# Tuning an antibody against an Actinomycetes protein

The target is a twin-arginine translocation signal domain-containing protein from Actinomycetes, or possibly one domain of it.

Target sequence: MDRRDVLRLSAAAGAASALTLQGVSFAHAEERAGRGVGGEESRTVRGRLPNGAPDFVHLPVEVPRGVRELAVSYSYDRPAVPSGTPGNALDIGIFDERGTAAGGRGFRGWSGGFRTEFAISAERATPGYLPGPVRPGAWHVVLGPYTVAPQGMEYEVTVTLRYGKQGPSPAPAYPPERA

Starting antibody Fv: VH: EVKLHQSGAELVNPGASVKISCKAPGYISIFYATEWVKQRPGHGLEWIGEILPVNGKTNYNEKFKDKATFTADTSSNTAYMQLSSLTSDDSAVYYCAKQPFRYWGQGTTVTVSS VL: DIELTQSPSSMYASLGERVTITCKASQDISSYLNWFQQKPGKSPKTLIYHSTQLMDGVPSRFSGSGSGQDYSLIISSLEFEDMGIYYCLQYNSLPYTFGGGTKLELK

Predicted complex (target, then binder):
């Protein structure tokens, strides 16, 4: 019998298991940054989580130079379930280039299913998220399957990068160094 | 079933300070901002502000920025609100909430004696 | 600050009646609106989140609708236990703001 064991559990200082999904890459990022180009790029990733999905599902996002604002939106299906059976509920958050340790410097925010989108820039962020620089590197959009219906969960995540000059950050804007 | 637990009722003198606690289960206590809300008869519900426990980031309603101070202790899964320079206008029920208002605490009554 | 105007401020209704409570925002809040019920001596209880989504355990006679600036809470058939004060809240933008409340009383 095949196991639904996904790949590996994170061994970092985090308190929960994780699954890493296929990453999101943006084309022409270095050329855009070098030319000071405006505009935006969007990429959408779709997937499915089985009943019993891990506590955290990582979607790596390669963030290039020159990004002024990073925005994420998501949706997931909510098929009908019998009374007393938990339906689909999916939380979302994001870690920046500084890493994915729970409580670590890279944490930029988290929201439950009460939001369907968030954005981060140097000068402002959606409530529940931390304003501050959008630096190049490997960011992680993290899905938190709070409950998954017996039928499983189909999800869609859209990452939008808006290029341009970053404004000043509010003080204190960037998460402090760990003591 | 997530439950937020607040510290008990306070009877305090004018000019004093009081510190109210809000405890939540681990993951919820760390990643979700703790919202603080004031309720007085005749004044409805007012958002005081929030703290993100994982890194201590705060956002205050300007109305309360000189009244309330938020802290959090992630090792104990507890967020705190301190109210300073208490007057009779500070007599109210204070709630904590999370996500941002999916989970509510039971409330803490603060009574400032005359 | 985003102002939320609830209507009516109070009302009387009979058991079995359909009740509609409205909440109008001073600007677009992109459906980031919750509805709460508060009974005397109790903490608020979230009924509806994100304008239309029913919290688990909330009776199906409650529903929410609306978008942009205009939102409604609907009780399809009033029950005795539905008496209390109803509040809306926007969480689109800081500071978060509440409506002034709607007191629902039995006729």
């Amino acid at each position: 019998m095949d196991r639904r064991d996904v790949l590996r559990l994170s061994a970092a200082a985090g308190a929960a298991s994780a699954l890493t999904l296929q990453g999101v890459s943006f084309a022409h990022a270095e050329e855009r940054a070098g030319r000071g180009v405006g505009g935006e790029e969007s990429r959408t990733v779709r997937g499915r989580l089985p009943n019993g999905a891990p506590d955290f599902v990582h979607l790596p996002v390669e963030v290039p130079r020159g990004v002024r604002e990073l925005a994420v939106s998501y949706s997931y299906d909510r098929p009908a379930v019998p009374s007393g059976t938990p339906g689909n509920a999916l939380d979302i958050g994001i870690f920046d280039e500084r890493g994915t340790a729970a409580g670590g410097r890279g944490f930029r925010g988290w929201s439950g299913g009460f939001r369907t989108e968030f954005a981060i820039s140097a000068e402002r962020a959606t409530p529940g998220y931390l304003p501050g620089p959008v630096r190049p590197g490997a960011w992680h959009v993290v899905l938190g399957p709070y409950t998954v219906a017996p039928q499983g969960m189909e999800y869609e995540v859209t990452v939008t990068l808006r290029y341009g000059k970053q404004g000043p950050s509010p003080a204190p804007a960037y998460p402090p160094e760990r003591a | 079933e997530v439950k937020l637990h607040q510290s008990g009722a306070e009877l305090v003198n004018p000019g004093a300070s009081v510190k109210i606690s809000c405890k939540a289960p681990g993951y919820i206590s760390i990643f979700y901002a703790t919202e603080w809300v004031k309720q007085r008869p005749g004044h409805g519900l007012e958002w005081i502000g929030e703290i993100l426990p994982v890194n201590g980031k705060t956002n205050y309603n300007e109305k309360f920025k000189d009244k309330a101070t938020f802290t959090a202790d992630t090792s104990s899964n507890t967020a705190y609100m301190q109210l300073s320079s208490l007057t009779s206008d500070d007599s109210a029920v204070y709630y904590c909430a999370k996500q941002p208002f999916r989970y509510w605490g039971q409330g803490t009554t603060v009574t400032v004696s005359s | 600050d985003i102002e939320l105007t609830q209507s009516p401020s109070s009302m009387y209704a009979s058991l079995g009646e359909r009740v509609t409570i409205t909440c109008k925002a001073s600007q677009d809040i992109s459906s980031y609106l919750n509805w709460f019920q508060q009974k005397p001596g109790k903490s608020p209880k979230t009924l509806i989140y994100h304008s239309t989504q029913l919290m688990d355990g909330v009776p199906s006679r409650f529903s929410g609708s609306g978008s942009g600036q205009d939102y409604s809470l609907i009780i399809s058939s009033l029950e005795f236990e539905d008496m209390g004060i109803y509040y809306c809240l926007q969480y689109n933008s800081l500071p978060y703001t509440f409506g002034g409340g709607t007191k629902l009383e039995l006729k």

The site centers on the target's stretch from Trp110 to Glu117, where strand and loop present the aromatic Trp110 and Phe114 and the charged Arg115. Nearby loops add Phe107, Pro127, Gly128 and Leu130. Initially, CDR-H1 covers Trp110, while CDR-H3 and VL surround Phe114.

Numbering is sequential along each chain. Binder residues carry VH or VL, and unprefixed residues belong to the target. Every structure and change in binding here comes from computation, not measurement.

## Design 1

Problem: What consequence do VL Y91R and VL S93T have for binding?

Solution: Predicted binding becomes much weaker. In CDR-L3, VL Tyr91 rests against Phe114 and Arg115 and hydrogen-bonds to both, while VL Ser93 only grazes Pro127. The mutant cannot be placed reliably. A positive charge beside Arg115 may be repelled, though the two mutations are not separated. The starting antibody remains the current lead.

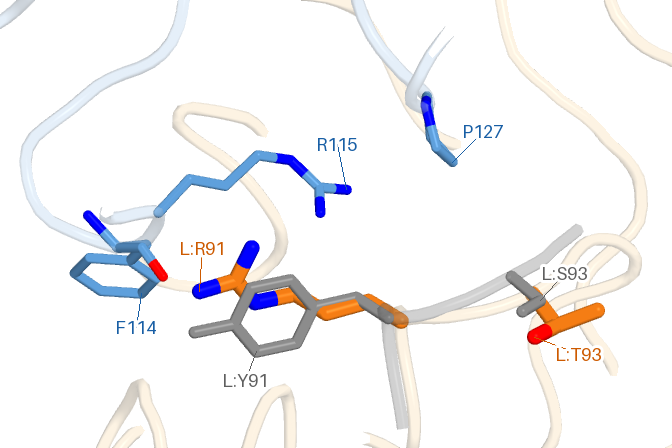
VL Y91R and VL S93T overlaid on the earlier pose near Phe114, Arg115 and Pro127, with old side chains gray, new ones orange and target residues blue. Here and below, any dashes link polar atoms that lie close in one sampled model; the text counts only contacts that most of the models share.

## Design 2

Problem: After VH I30L and VH A33Y, does the binder attach better?

Solution: Yes, it is predicted to attach better. Both sit in CDR-H1. VH position 30 makes no lasting contact with either side chain, but VH Tyr33 reaches Gly128, which alanine does not. Glycine leaves its backbone accessible to a flat ring, so this contact plausibly helps, although neither mutation is tested alone. Both enter the current lead.

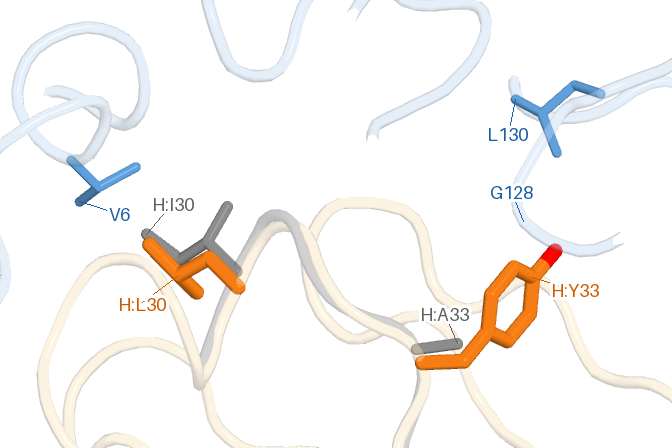
VH I30L and VH A33Y with Val6, Gly128 and Leu130.

## Design 3

Problem: Would VH F31Y with VH R102Q bind any differently from the current lead?

Solution: Yes, far more weakly in the prediction. VH Phe31 nestles against Ala102, Phe107 and Trp110, and VH Arg102 in CDR-H3 leans on Phe114. No dependable pose emerges for the mutant. Burying a hydroxyl in a nonpolar patch could be costly, as could shortening the arginine. Neither mutation is kept.

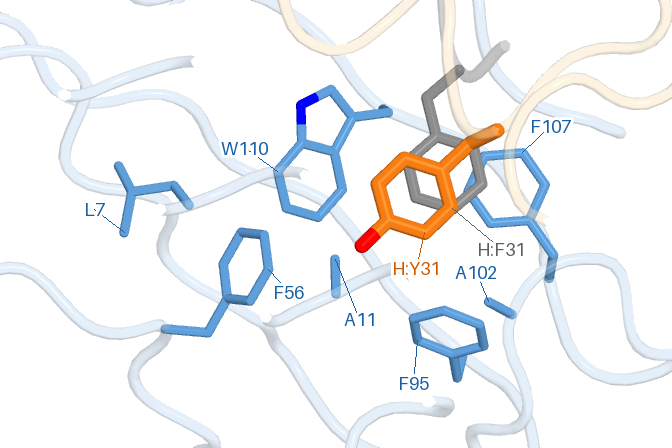
VH F31Y among Leu7, Ala102, Phe107 and Trp110.

## Design 4

Problem: Should I expect VH P100F to boost binding?

Solution: Yes, expect a boost. In CDR-H3, VH Pro100 touches Phe114, whereas phenylalanine touches Ser111 too. The binder shifts, bringing VH Asn55 against Tyr174. In exchange, VH Tyr32 loses its hydrogen bond to Asp91 and its contact with Ser111, and VL Asn34 eases off Phe114. The larger ring probably fills the center well enough to repay these losses. It joins the current lead.

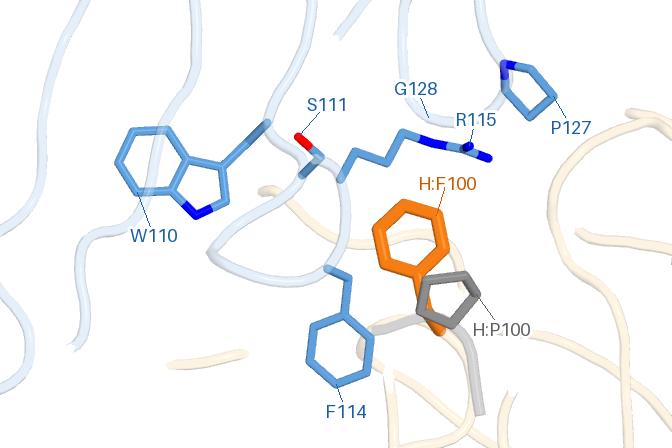
VH P100F with Trp110, Ser111, Phe114 and Arg115.

## Design 5

Problem: Verdict on VL Y49Q with VL D56N?

Solution: Strongly detrimental, as modelled. Framework residue VL Tyr49 lies against Phe114, and glutamine does too. In CDR-L2, VL Asp56 brushes Tyr146, while asparagine finds no stable partner. The VH Asn55 contact with Tyr174 disappears, along with a hydrogen bond from VL Gln53 to Arg78. An amide may suit Phe114 less than a ring does, but either mutation could be responsible. Both are dropped.

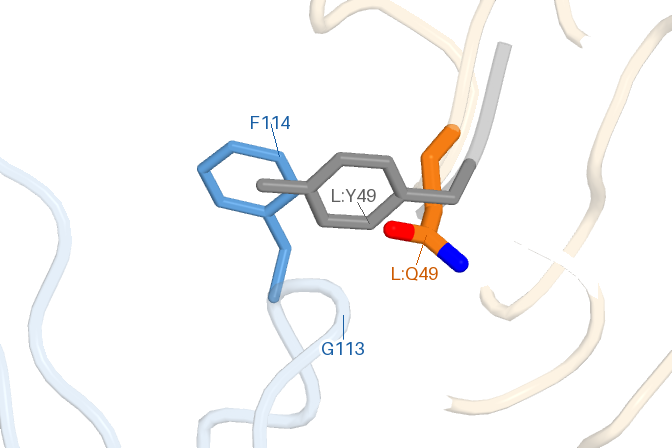
VL Y49Q beside Gly113 and Phe114.

## Design 6

Problem: What consequence does VH F100T have for binding?

Solution: Computed binding becomes weaker. Threonine keeps the Phe114 contact but misses Ser111. As the binder moves, VH Tyr32 regains Asp91 and Ser111 and VH Tyr27 meets Arg4, while VH Leu52 leaves Leu130 and VH Asn55 leaves Tyr174. The recovered hydrogen bond to Asp91 apparently cannot make up for a large central ring. Phenylalanine stays.

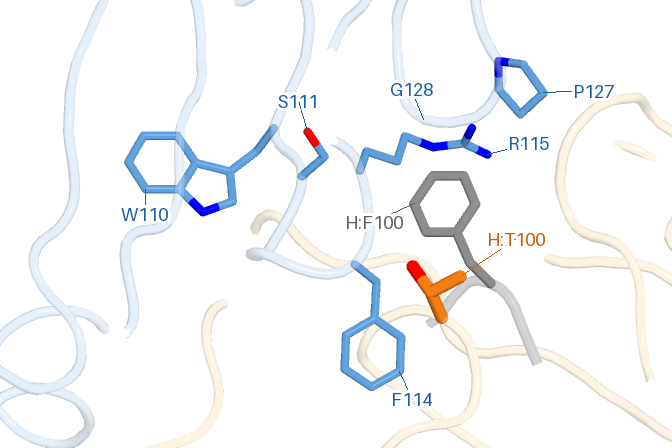
VH F100T with Ser111, Phe114 and Gly128.

## Design 7

Problem: Could you say whether the binder attaches better after VL Y32H?

Solution: No, it is expected to attach far less well. VL Tyr32 in CDR-L1 lies along Arg115 and hydrogen-bonds to the backbone of Thr116 and Glu117. The histidine version has no trustworthy placement. Its shorter side chain probably cannot reproduce tyrosine's combination of packing and hydroxyl position. The current lead stands.

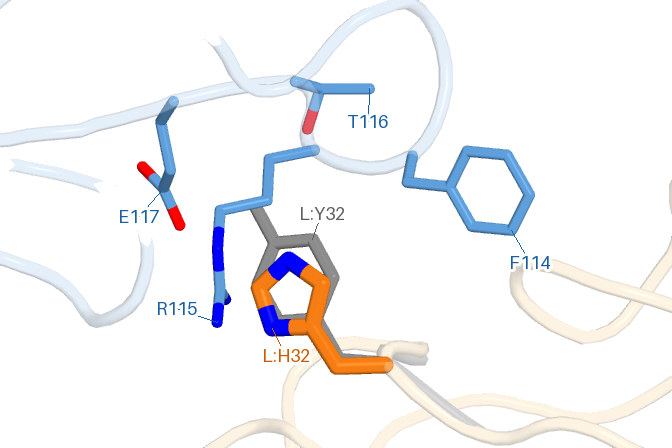
VL Y32H overlaid on the earlier pose beside Arg115, Thr116 and Glu117.

## Design 8

Problem: Would VL Y91L leave the antibody binding any differently?

Solution: Yes, more strongly, by prediction. Leucine gives up tyrosine's hydrogen bond to the Phe114 backbone and its packing against Arg115. It still touches Phe114, and its own backbone still bonds to Arg115. VH Phe100 now reaches Arg115 and Gly128, and VL His50 meets Phe114, although VH Leu52, VH Asn55 and VH Arg102 lose packing. A compact hydrophobic side chain seems to let its neighbors settle more closely. This becomes the current lead.

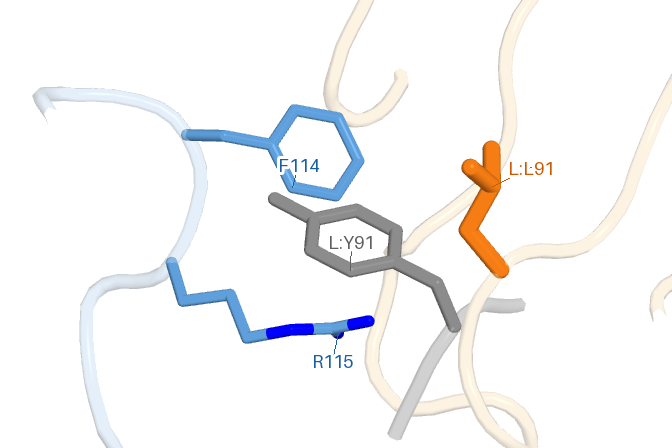
VL Y91L beside Phe114 and Arg115.

## Design 9

Problem: Should I expect VH K57Y and VL Y32F to boost binding?

Solution: No, expect a steep decline. In CDR-H2, VH Tyr57 keeps lysine's contact with Leu130 and adds Ala173. VL Phe32 still presses against Phe114 and Arg115, but without a hydroxyl it loses the bonds to the Thr116 and Glu117 backbone. That loss is the likelier cause, though the pairing leaves it unproven. Neither is retained.

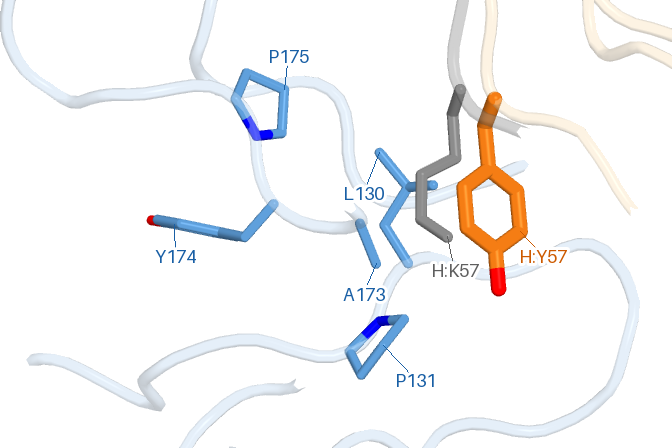
VH K57Y near Leu130, Ala173 and Tyr174.

## Design 10

Problem: Verdict on VL N34Y?

Solution: Predicted to be highly detrimental. VL Asn34 in CDR-L1 only skims Phe114, while tyrosine makes fuller contact. The binder shifts, so VH Val54 gains Gly103, but VH Tyr32 loses Gly112 and VH Phe100 loses Arg115. The added bulk may crowd an already filled space. Asparagine stays.

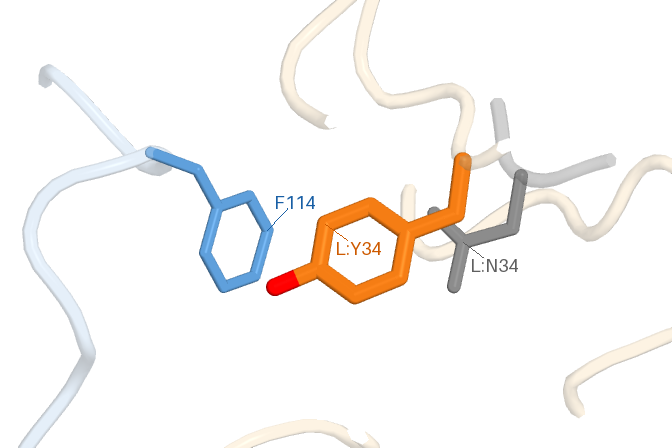
VL N34Y next to Phe114.

## Design 11

Problem: What does VH F100N do to binding?

Solution: Modelled binding becomes much weaker. VH Phe100 now spans Ser111, Phe114, Arg115 and Gly128, and the asparagine mutant finds no convincing pose. As with threonine, a small polar group presumably cannot replace that broad nonpolar surface. The current lead is unchanged.

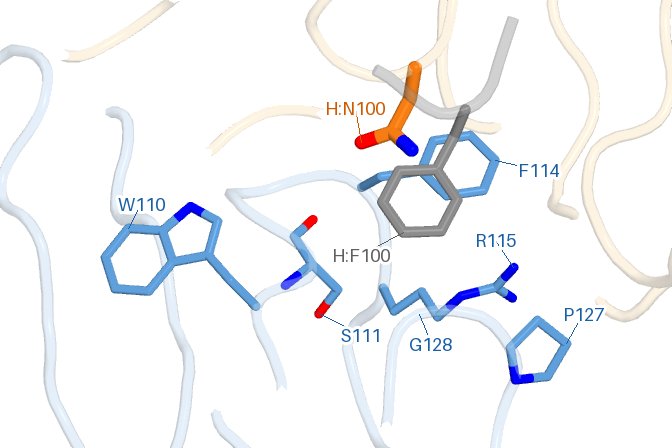
VH F100N with Ser111, Phe114, Arg115 and Gly128.

## Design 12

Problem: Does the binder attach better after VH L52G and VL L91Y?

Solution: No, its predicted attachment is far poorer. VH Leu52 in CDR-H2 lightly touches Phe107 and Leu130, and VL Leu91 sits against Phe114. The mutant's placement is too uncertain to read contacts from. Restoring tyrosine undoes an earlier gain, and glycine may loosen CDR-H2, but their shares are unknown. Both are discarded.

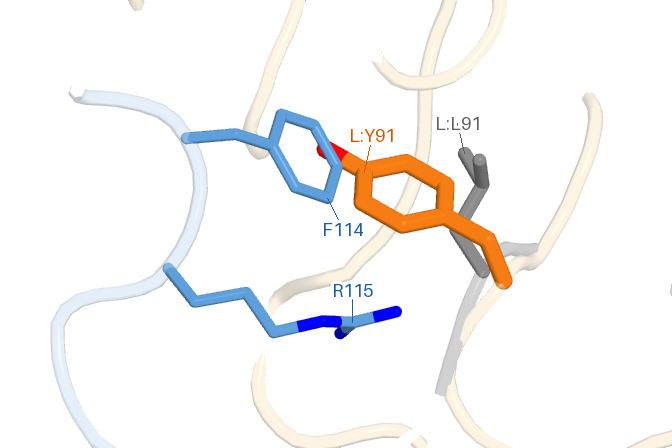
VL L91Y overlaid on the earlier pose near Phe114 and Arg115.

## Design 13

Problem: Would VH I28M bind any differently from the current lead?

Solution: No, predicted binding is essentially the same. VH Ile28 in CDR-H1 touches Trp110, whereas methionine makes no persistent contact. VH Tyr27 also leaves Arg8, and VL Tyr32 loses its bond to the Glu117 backbone. The contacts do not explain why these losses cost so little. Isoleucine is kept.

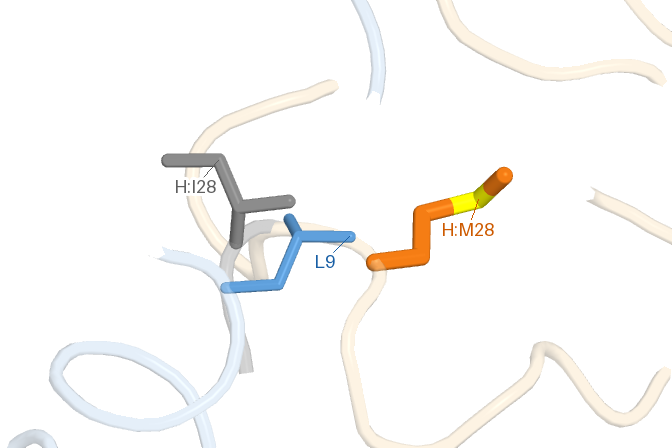
VH I28M near Leu9, with the old binder overlaid on the new pose.

## Design 14

Problem: Should I expect a boost from VL L91P?

Solution: No, expect a large decline. Proline preserves leucine's Phe114 contact and backbone bond to Arg115, but VH Phe100 loses Arg115. That alone hardly explains so large a drop, and proline's rigid ring may also strain CDR-L3. Leucine stays.

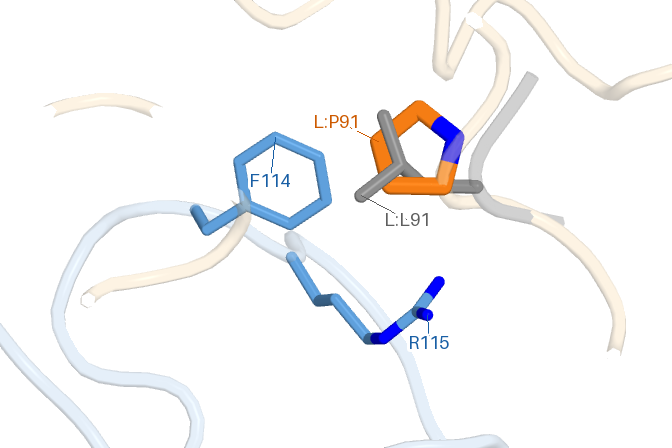
VL L91P beside Phe114 and Arg115.

## Design 15

Problem: Verdict on VH F31I with VL Y32W?

Solution: Severely detrimental, as computed. VH Phe31 covers Ala102, Gly103, Phe107 and Trp110, while VL Tyr32 engages Phe114 through Glu117. The mutant yields no reliable complex. Branched isoleucine may cover the aromatic patch poorly and tryptophan may be too bulky, but this pair cannot distinguish the two. Neither is adopted.

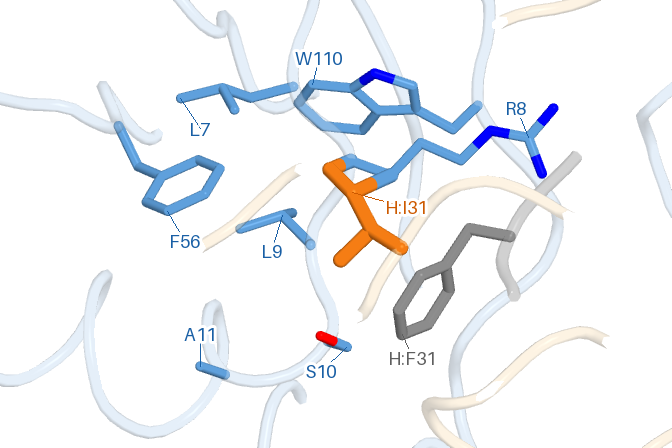
VH F31I with Leu7, Arg8, Phe56 and Trp110.

## Design 16

Problem: What consequence does VL Y32W have alone?

Solution: Predicted binding becomes much weaker, with no credible pose. Tryptophan offers a larger ring system but lacks the hydroxyl that reaches the Thr116 and Glu117 backbone, suggesting that aromatic character is not enough here. Since this mutation is damaging alone, the effect of VH F31I remains unknown. Tyrosine stays.

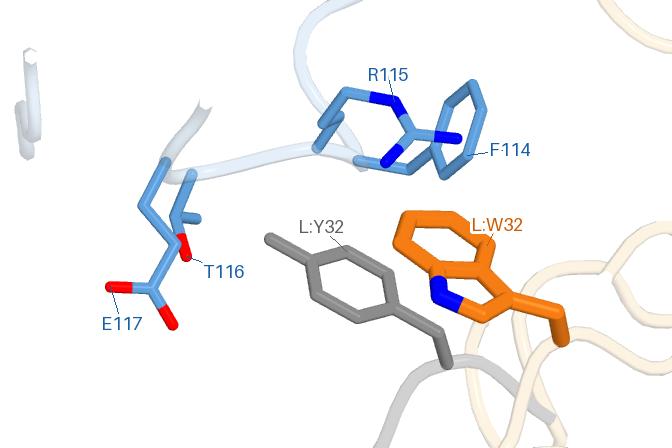
VL Y32W with Phe114, Arg115, Thr116 and Glu117.

## What this target wants

The best overall is design 8, carrying VH I30L, VH A33Y, VH P100F and VL Y91L. It is predicted to bind far better than the starting antibody, with a confidently modelled interface.

Final sequence: VH: EVKLHQSGAELVNPGASVKISCKAPGYISLFYYTEWVKQRPGHGLEWIGEILPVNGKTNYNEKFKDKATFTADTSSNTAYMQLSSLTSDDSAVYYCAKQFFRYWGQGTTVTVSS VL: DIELTQSPSSMYASLGERVTITCKASQDISSYLNWFQQKPGKSPKTLIYHSTQLMDGVPSRFSGSGSGQDYSLIISSLEFEDMGIYYCLQLNSLPYTFGGGTKLELK

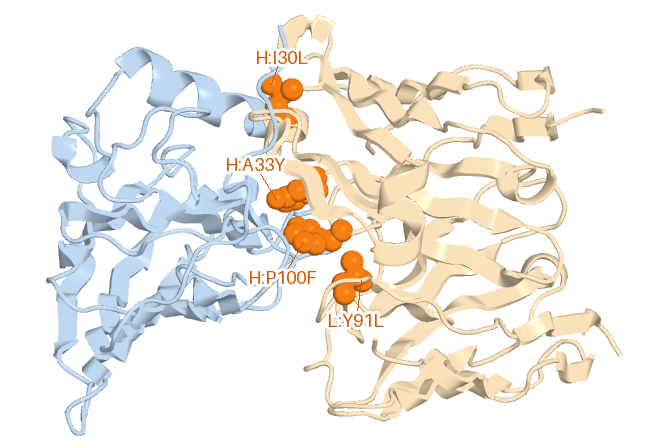
The final complex, with the target pale blue, the binder pale orange and side chains that differ from the start as orange spheres.

The predictions favor a snug, largely hydrophobic enclosure around Phe114 and Arg115, with a broad phenylalanine at VH position 100 and a compact leucine at VL position 91. At VL position 32 they favor tyrosine, whose ring packs while its hydroxyl reaches the target backbone. VL Tyr96, never varied, adds a hydrogen bond to Arg115.

Aromatic rings also appear useful at VH Phe31 against Phe107 and Trp110, VH Tyr33 against Gly128, and VL Tyr49 against Phe114, although that evidence comes from paired mutations.

The predictions disfavor small polar residues at VH position 100, histidine or tryptophan at VL position 32, a bulky tyrosine at VL position 34, and proline or probably arginine at VL position 91. Above all, they favor side chains sized to fit together around Phe114.